User: The target is the bacterial hydrogenase maturation factor HypC: MCLAIPGKIVEFEEKNGIRIGKVDFGGVTRQVFLDFVPEARVDDFVLVHVGFAISRLDEAEAERTYRALESMGVLDEEPGGGPGPEPDPTR

The starting design is an 89-residue minibinder: PSPAERARMRRRTLRRLRRTVREIHRMALEHAGIPPAPGAIPGEITEEELQDIHIRFAAHPGVSAAAKREMKRLVRRYLLLHLLLLMLA

Predicted structure:
């Protein structure tokens, strides 16, 4: 069971009434259903749960959500439905 | 919220979640002929099964546009309730 994790849309396509996109979670990309955020476009941030984008986030919201998850240690675990913890390259 | 209040909210959310799952399974079977996964516990659904239903229901040629919209609504409701349940843990 995975917490909702923010990610950035890299690309998407639509097939048979399903919008599917690649979403980048800090260096790891996953396929995500985008049907519930029809307004979302490439470079937008989305909150992802159970492999579905459930809302669009602005950049500030995405940053706050990511930092909150990071502070809780959630991102240090193996990715189940979102990005795994990544070493900060600027450290 | 107090521990008792949080527990009440969690129980209510779980009941609503289970109801939503039963509706998803009912809709999947009645409109698209998709039975619940073998060995499924009533009112529970795995991530894989939810995703499979989402794909198959949307692509099903025999399912009306109205039923497709209702299934999407139910899937979205499941996702929000499931997230709320985790936040109340």
């Amino acid at each position: 069971m995975c917490l909702a994790i923010p990610g950035k849309i890299v690309e998407f396509e639509e097939k048979n009434g399903i919008r599917i996109g690649k979403v980048d979670f800090g260096g790891v990309t996953r396929q995500v259903f985008l049907d519930f955020v029809p307004e979302a476009r490439v470079d937008d941030f989305v909150l992802v749960h159970v492999g579905f984008a459930i809302s669009r986030l602005d950049e500030a919201e995405a940053e706050r959500t990511y930092r909150a998850l990071e502070s809780m240690g959630v991102l240090d675990e193996e990715p189940g439905g979102g990005p795994g913890p990544e070493p900060d390259p600027t450290r | 919220p107090s521990p008792a209040e949080r527990a009440r909210m969690r129980r209510r959310t779980l009941r609503r979640l289970r109801r939503t799952v039963r509706e998803i399974h009912r809709m999947a079977l009645e409109h698209a002929g998709i039975p619940p996964a073998p060995g499924a516990i009533p009112g529970e659904i795995t991530e894989e099964e939810l995703q499979d239903i989402h794909i198959r229901f949307a692509a099903h040629p025999g399912v009306s546009a109205a039923a497709k919209r209702e299934m999407k609504r139910l899937v979205r409701r499941y996702l929000l309730l499931h997230l709320l349940l985790l936040m109340l843990a």

How does it sit on the target?

Reply: Every structure, gain, loss and tie described here is a computed estimate rather than a measurement.

The binder uses its second and third helices. On helix 2, Gln51, His54 and Ile55 gather around target Phe33, with hydrogen bonds from Gln51 to the backbone of target Val50 and from His54 to target Asp35. On helix 3, Val75 and Leu79 rest against target Phe36 and Phe52, while His82 and Leu83 meet target His49. This design is the first baseline, the best so far against which a variant is judged.

User: What happens with binder Leu79 to Asp and Leu86 to Val?

Reply: The variant is far inferior by the score. Leu79 normally sits among target Phe36, Val50, Phe52 and Ile54, and Leu86 touches target Met1 and Leu3. Afterward, the binder cannot be placed reliably. Burying a charge in that hydrophobic patch is a likely cause, though the replacements are not separated.

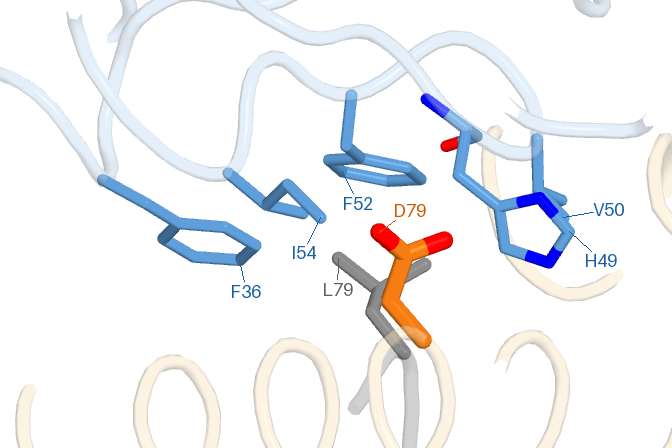
Binder Leu79 to Asp, with the old side chain gray, the new one orange, and target Phe36, His49, Val50, Phe52 and Ile54 blue. These views use one predicted model apiece and draw its polar contacts as dashes; the text counts only contacts that most of the models share.

User: And binder Val75 to Ser?

Reply: By the score, it is inferior. Valine touches both target Phe36 and Phe52, whereas serine reaches only Phe36. A small polar side chain probably covers these rings less well, so valine stays.

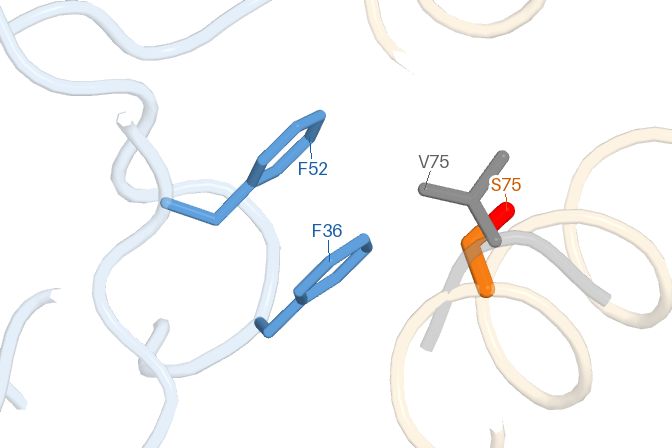
Binder Val75 to Ser beside target Phe36 and Phe52.

User: How about Gln51 to Phe with Leu79 to Tyr?

Reply: This pair is far inferior by the score. No dependable arrangement emerges, so the new contacts are unknown. Phenylalanine cannot make the hydrogen bond from binder Gln51 to target Val50, and tyrosine may be too bulky for leucine's place. Either could be responsible.

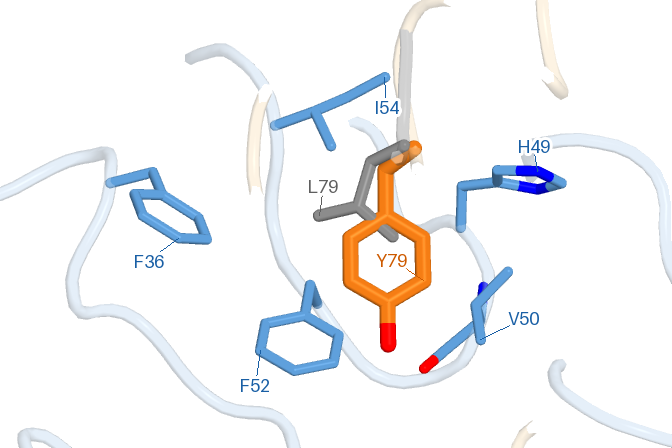
Binder Leu79 to Tyr, overlaid on the earlier design's pose, with target Phe36, Val50, Phe52 and Ile54.

User: What do Gln51 to Lys and His54 to Val do on helix 2?

Reply: They make the design inferior by the score. Both new residues still touch target Phe33 and Phe52, but the hydrogen bonds to target Val50 and Asp35 disappear, and valine falls short of target Ile18. The lost backbone bond and reduced coverage may both matter.

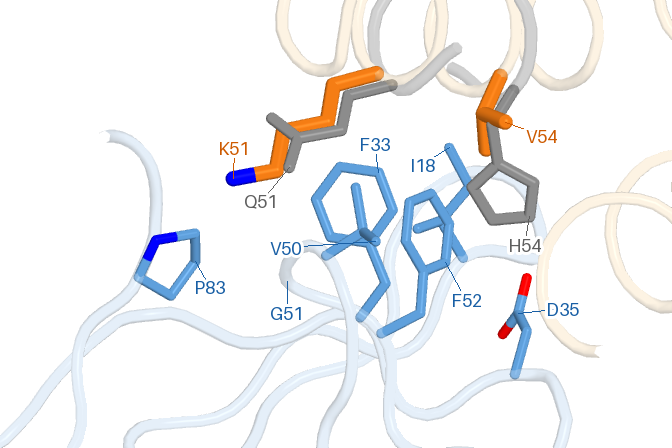
Binder Gln51 to Lys and His54 to Val, with target Ile18, Phe33, Asp35, Val50 and Phe52.

User: On the same helix, what about Glu47 to Tyr and Leu50 to Lys?

Reply: The result is inferior by the score. Tyr47 keeps glutamate's contact with target Val50 and adds target Gly51, Gly84 and Pro85. Lys50 hydrogen-bonds to the target's Val50 backbone, where leucine only grazes that residue. However, binder Gln51 loses its own bond there and its contact with target Phe52, and binder Leu79 loses Val50. The new contacts seem to displace more useful ones.

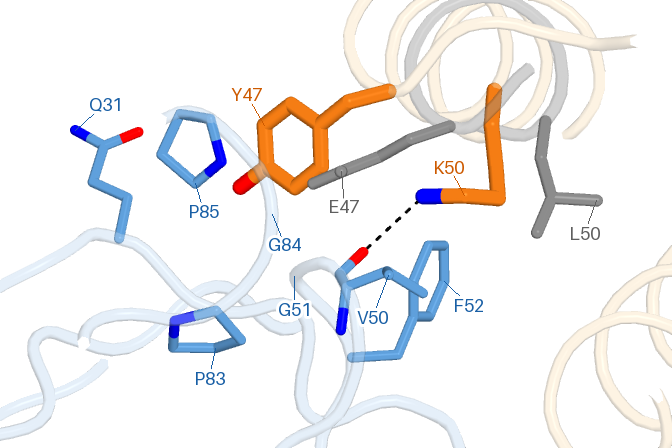
Binder Glu47 to Tyr and Leu50 to Lys, near target Val50, Gly51, Phe52, Gly84 and Pro85.

User: And Lys72 to Phe with Leu80 to Ala, on helix 3?

Reply: The variant is about level by the score, and the baseline stands. Phe72 touches target Asp35 as well as the Phe36 that lysine meets. Leu80 only brushes target Ile54, so alanine, which has no lasting contact, probably gives up little.

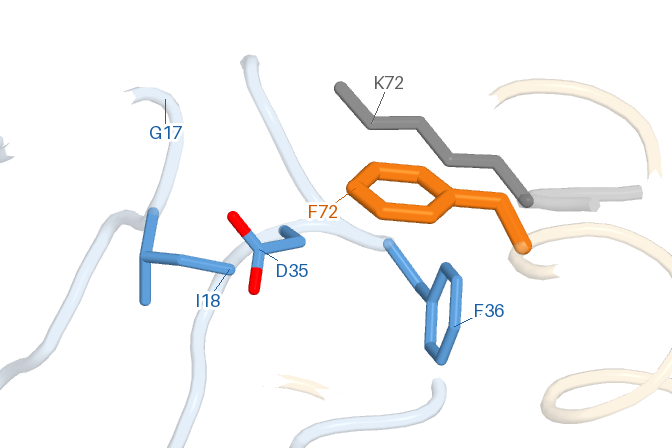
Binder Lys72 to Phe with target Gly17, Ile18, Asp35 and Phe36.

User: What about Arg10 to Tyr, on helix 1?

Reply: It is superior by the score and becomes the baseline. Neither side chain is in steady contact with the target, so the contacts do not explain the gain.

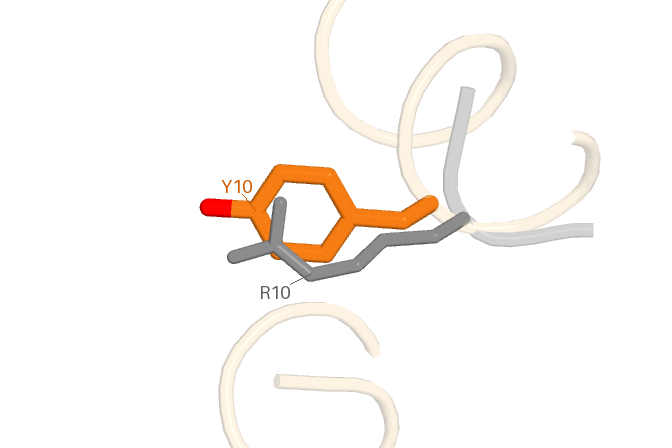
Binder Arg10 to Tyr, with no target residue near enough to draw.

User: How do Ala58 to Gly and Leu83 to Phe fare?

Reply: Together they are inferior by the score. Ala58 rests on target Ile18, which glycine hardly reaches. Phe83 keeps leucine's contacts with target Ala4 and His49 but loses Leu3. A hydrogen bond in the current baseline, from binder Lys72 to the backbone of target Gly17, also goes. Glycine may loosen helix 2, though its share is unclear.

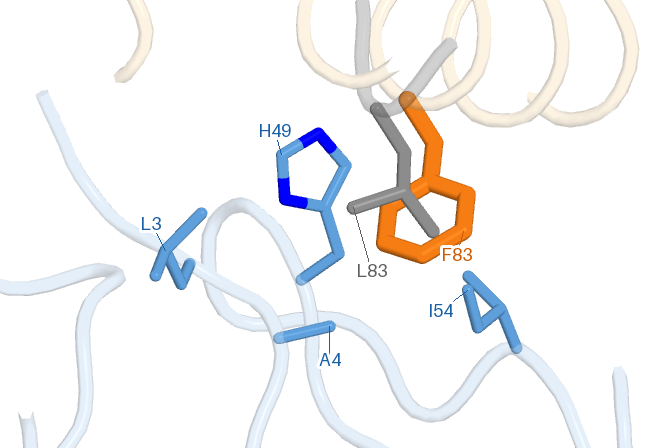
Binder Leu83 to Phe among target Leu3, Ala4, His49 and Ile54.

User: What follows from Thr46 to Ser and His54 to Phe?

Reply: This variant is superior by the score, and both replacements are carried forward. Binder position 46, in a loop, has no stable target contact either way. Phe54 gives up histidine's hydrogen bond to target Asp35, but still lies against target Phe33, Asp35 and Phe52 and adds Ile18, which binder Ala58 releases. A nonpolar ring plausibly suits this largely hydrophobic surface, although its effect is not isolated.

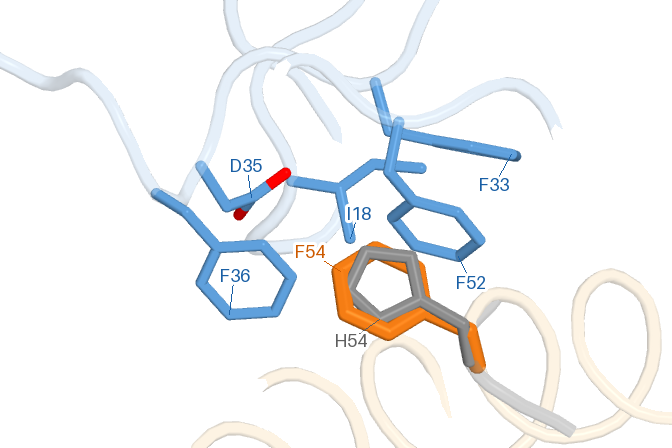
Binder His54 to Phe with target Ile18, Phe33, Asp35, Phe36 and Phe52.

User: And binder Val75 to Met?

Reply: That is far inferior by the score. Like serine, methionine keeps target Phe36 and loses Phe52. Binder Lys72 also trades its bond to target Gly17 for contact with Phe36. Hydrophobicity alone seems insufficient here, and valine's compact, branched shape probably matters.

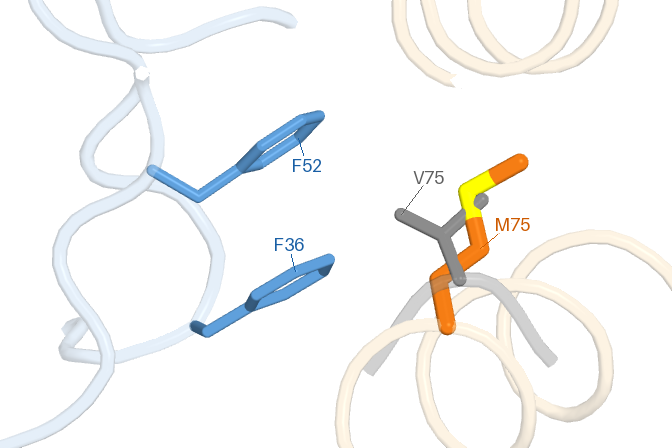
Binder Val75 to Met beside target Phe36 and Phe52.

User: What does Ala59 to Leu do on helix 2?

Reply: It leaves the design inferior by the score. Alanine just skims target Asn16, while leucine presses on Asn16 and Ile18. Binder Ile55, Ala58 and Leu86 gain contacts too, but Phe54 loses target Ile18 and Lys72 loses its bond to target Gly17. The added bulk may disturb a better arrangement around that target loop.

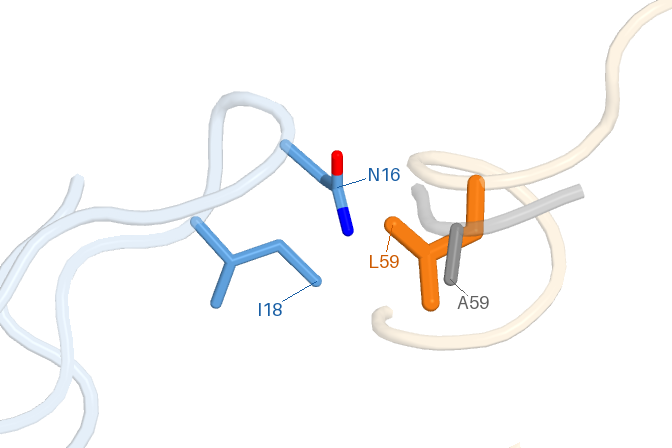
Binder Ala59 to Leu next to target Asn16 and Ile18.

User: How about Gln51 to His with Glu70 to Arg?

Reply: By the score the pair is superior, so both join the baseline. His51 does what glutamine does, lying against target Phe33 and Phe52 and hydrogen-bonding to the Val50 backbone. Position 70, on helix 3, has no persistent target contact before or after, and binder Leu86 loses target Met1. A rigid ring, or extra positive charge near an acidic target, might help, but the contacts do not settle it.

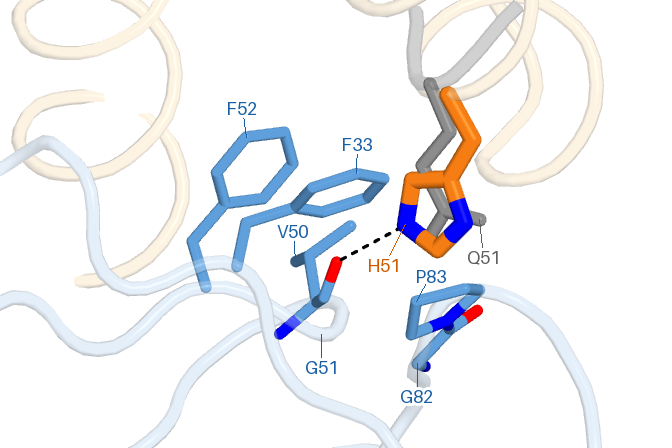
Binder Gln51 to His with target Phe33, Val50, Gly51 and Phe52.

User: And Glu47 to Val with Phe54 to Gln?

Reply: The variant is far inferior by the score. In this baseline, Glu47 touches target Val50 and Gly81 and bonds to the Gly82 backbone; valine retains only Val50. Gln54 restores a hydrogen bond to target Asp35 but loses target Ile18 and Phe36. Binder Lys72 loses its Gly17 bond and a salt bridge to Asp35, and binder Leu79 slips off Val50. The regained bond apparently cannot offset these losses.

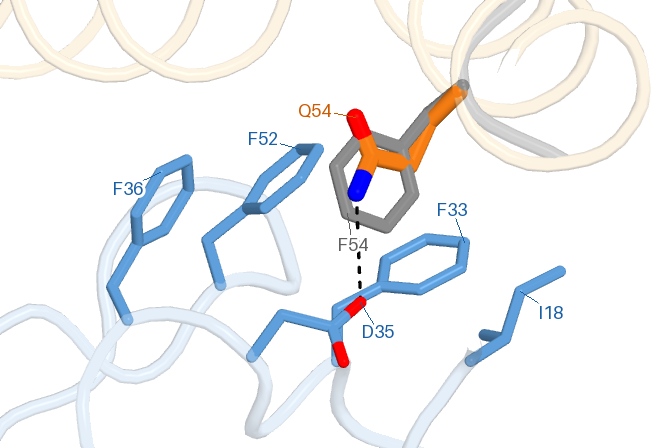
Binder Phe54 to Gln with target Ile18, Phe33, Asp35, Phe36 and Phe52.

User: What about Ile55 to Val and Ala58 to Ile?

Reply: They roughly tie with the baseline by the score and are not kept. Val55 retains target Phe33, and both new residues settle on target Ile18, which Ala58 only grazes. Meanwhile, binder Phe54 loses target Ile18 and Phe36, and Lys72 loses its bond to target Gly17. Gains and losses seem to cancel.

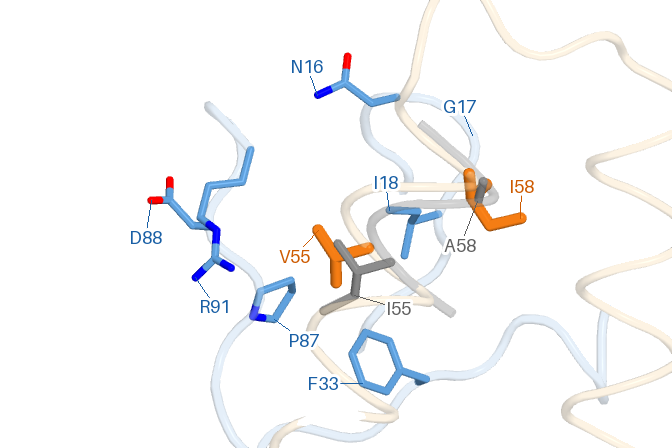
Binder Ile55 to Val and Ala58 to Ile, near target Asn16, Gly17, Ile18 and Phe33.

User: What happens with binder Leu79 to Phe alone?

Reply: It is far inferior by the score. Leucine fits among target Phe36, Val50, Phe52 and Ile54, but with phenylalanine the binder has no trustworthy placement. Since both are hydrophobic, the likely problem is the ring's size and flat shape.

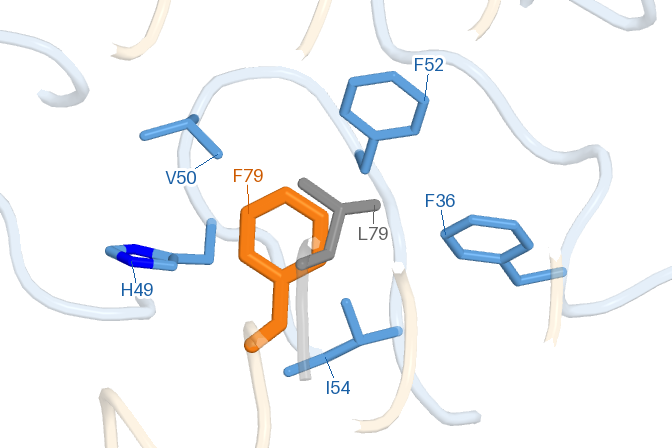
Binder Leu79 to Phe with target Phe36, His49, Val50, Phe52 and Ile54.

User: And Ile41 to Pro, in a binder loop?

Reply: The score is essentially unchanged, so isoleucine stays. Neither residue holds a target contact, and binder Leu86 regains target Met1 without evident benefit.

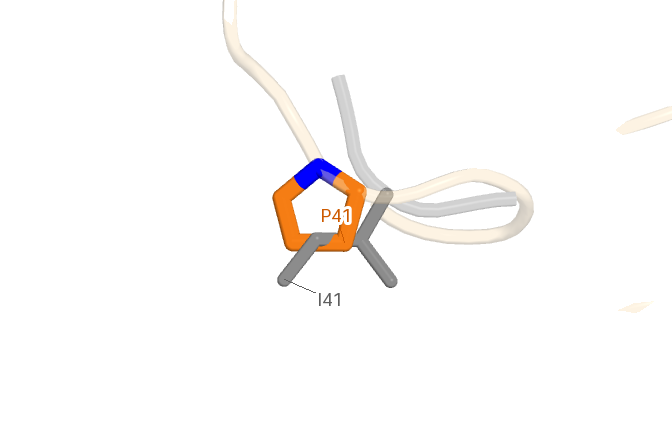
Binder Ile41 to Pro, with no target residue close enough to show.

User: How do Ile55 to Met and Leu79 to Tyr fare?

Reply: By the score, they are far inferior. Ile55 normally touches target Phe33 and Leu79 occupies the hydrophobic patch, but the variant's placement is too uncertain to assign contacts. Methionine's part is unknown, while the result with phenylalanine alone makes the ring at binder position 79 the likelier cause.

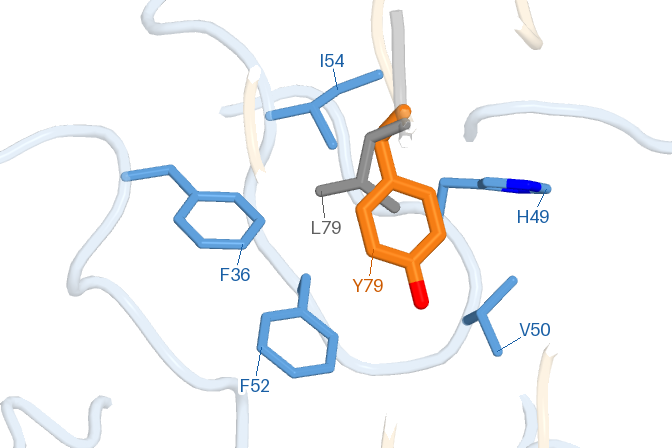
Binder Leu79 to Tyr with target Phe36, His49, Val50, Phe52 and Ile54.

User: Which design is best overall?

Reply: It combines Arg10 to Tyr, Thr46 to Ser, Gln51 to His, His54 to Phe and Glu70 to Arg. It is far superior to the start by the score, and its interface is predicted with confidence.

Its sequence is: PSPAERARMYRRTLRRLRRTVREIHRMALEHAGIPPAPGAIPGEISEEELHDIFIRFAAHPGVSAAAKRRMKRLVRRYLLLHLLLLMLA

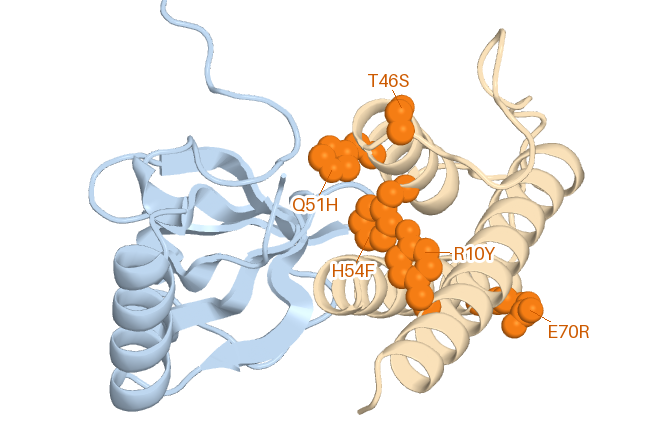
The whole final complex, with the target pale blue, the binder pale orange, and side chains that differ from the start as orange spheres.

User: What does this target want from a binder?

Reply: The predictions favor closely fitted hydrophobic cover for target Phe33, Phe36 and Phe52. On the binder, that means leucine at 79, compact valine at 75 and probably phenylalanine at 54, supported by branched nonpolar residues at 55 and 83.

Around that core, they favor a hydrogen-bond donor such as histidine at binder position 51, facing the target's Val50 backbone. The best design also pairs binder Lys72 with target Gly17 and Asp35, binder Glu47 with target Gly82, and binder His82 with target His49, though none of these is shown to be essential.

They argue against aromatic rings or aspartate at binder position 79, serine or methionine at 75, and leucine at 59. Extra contacts at the rim bring no predicted gain in binding when they pull the central residues from their partners.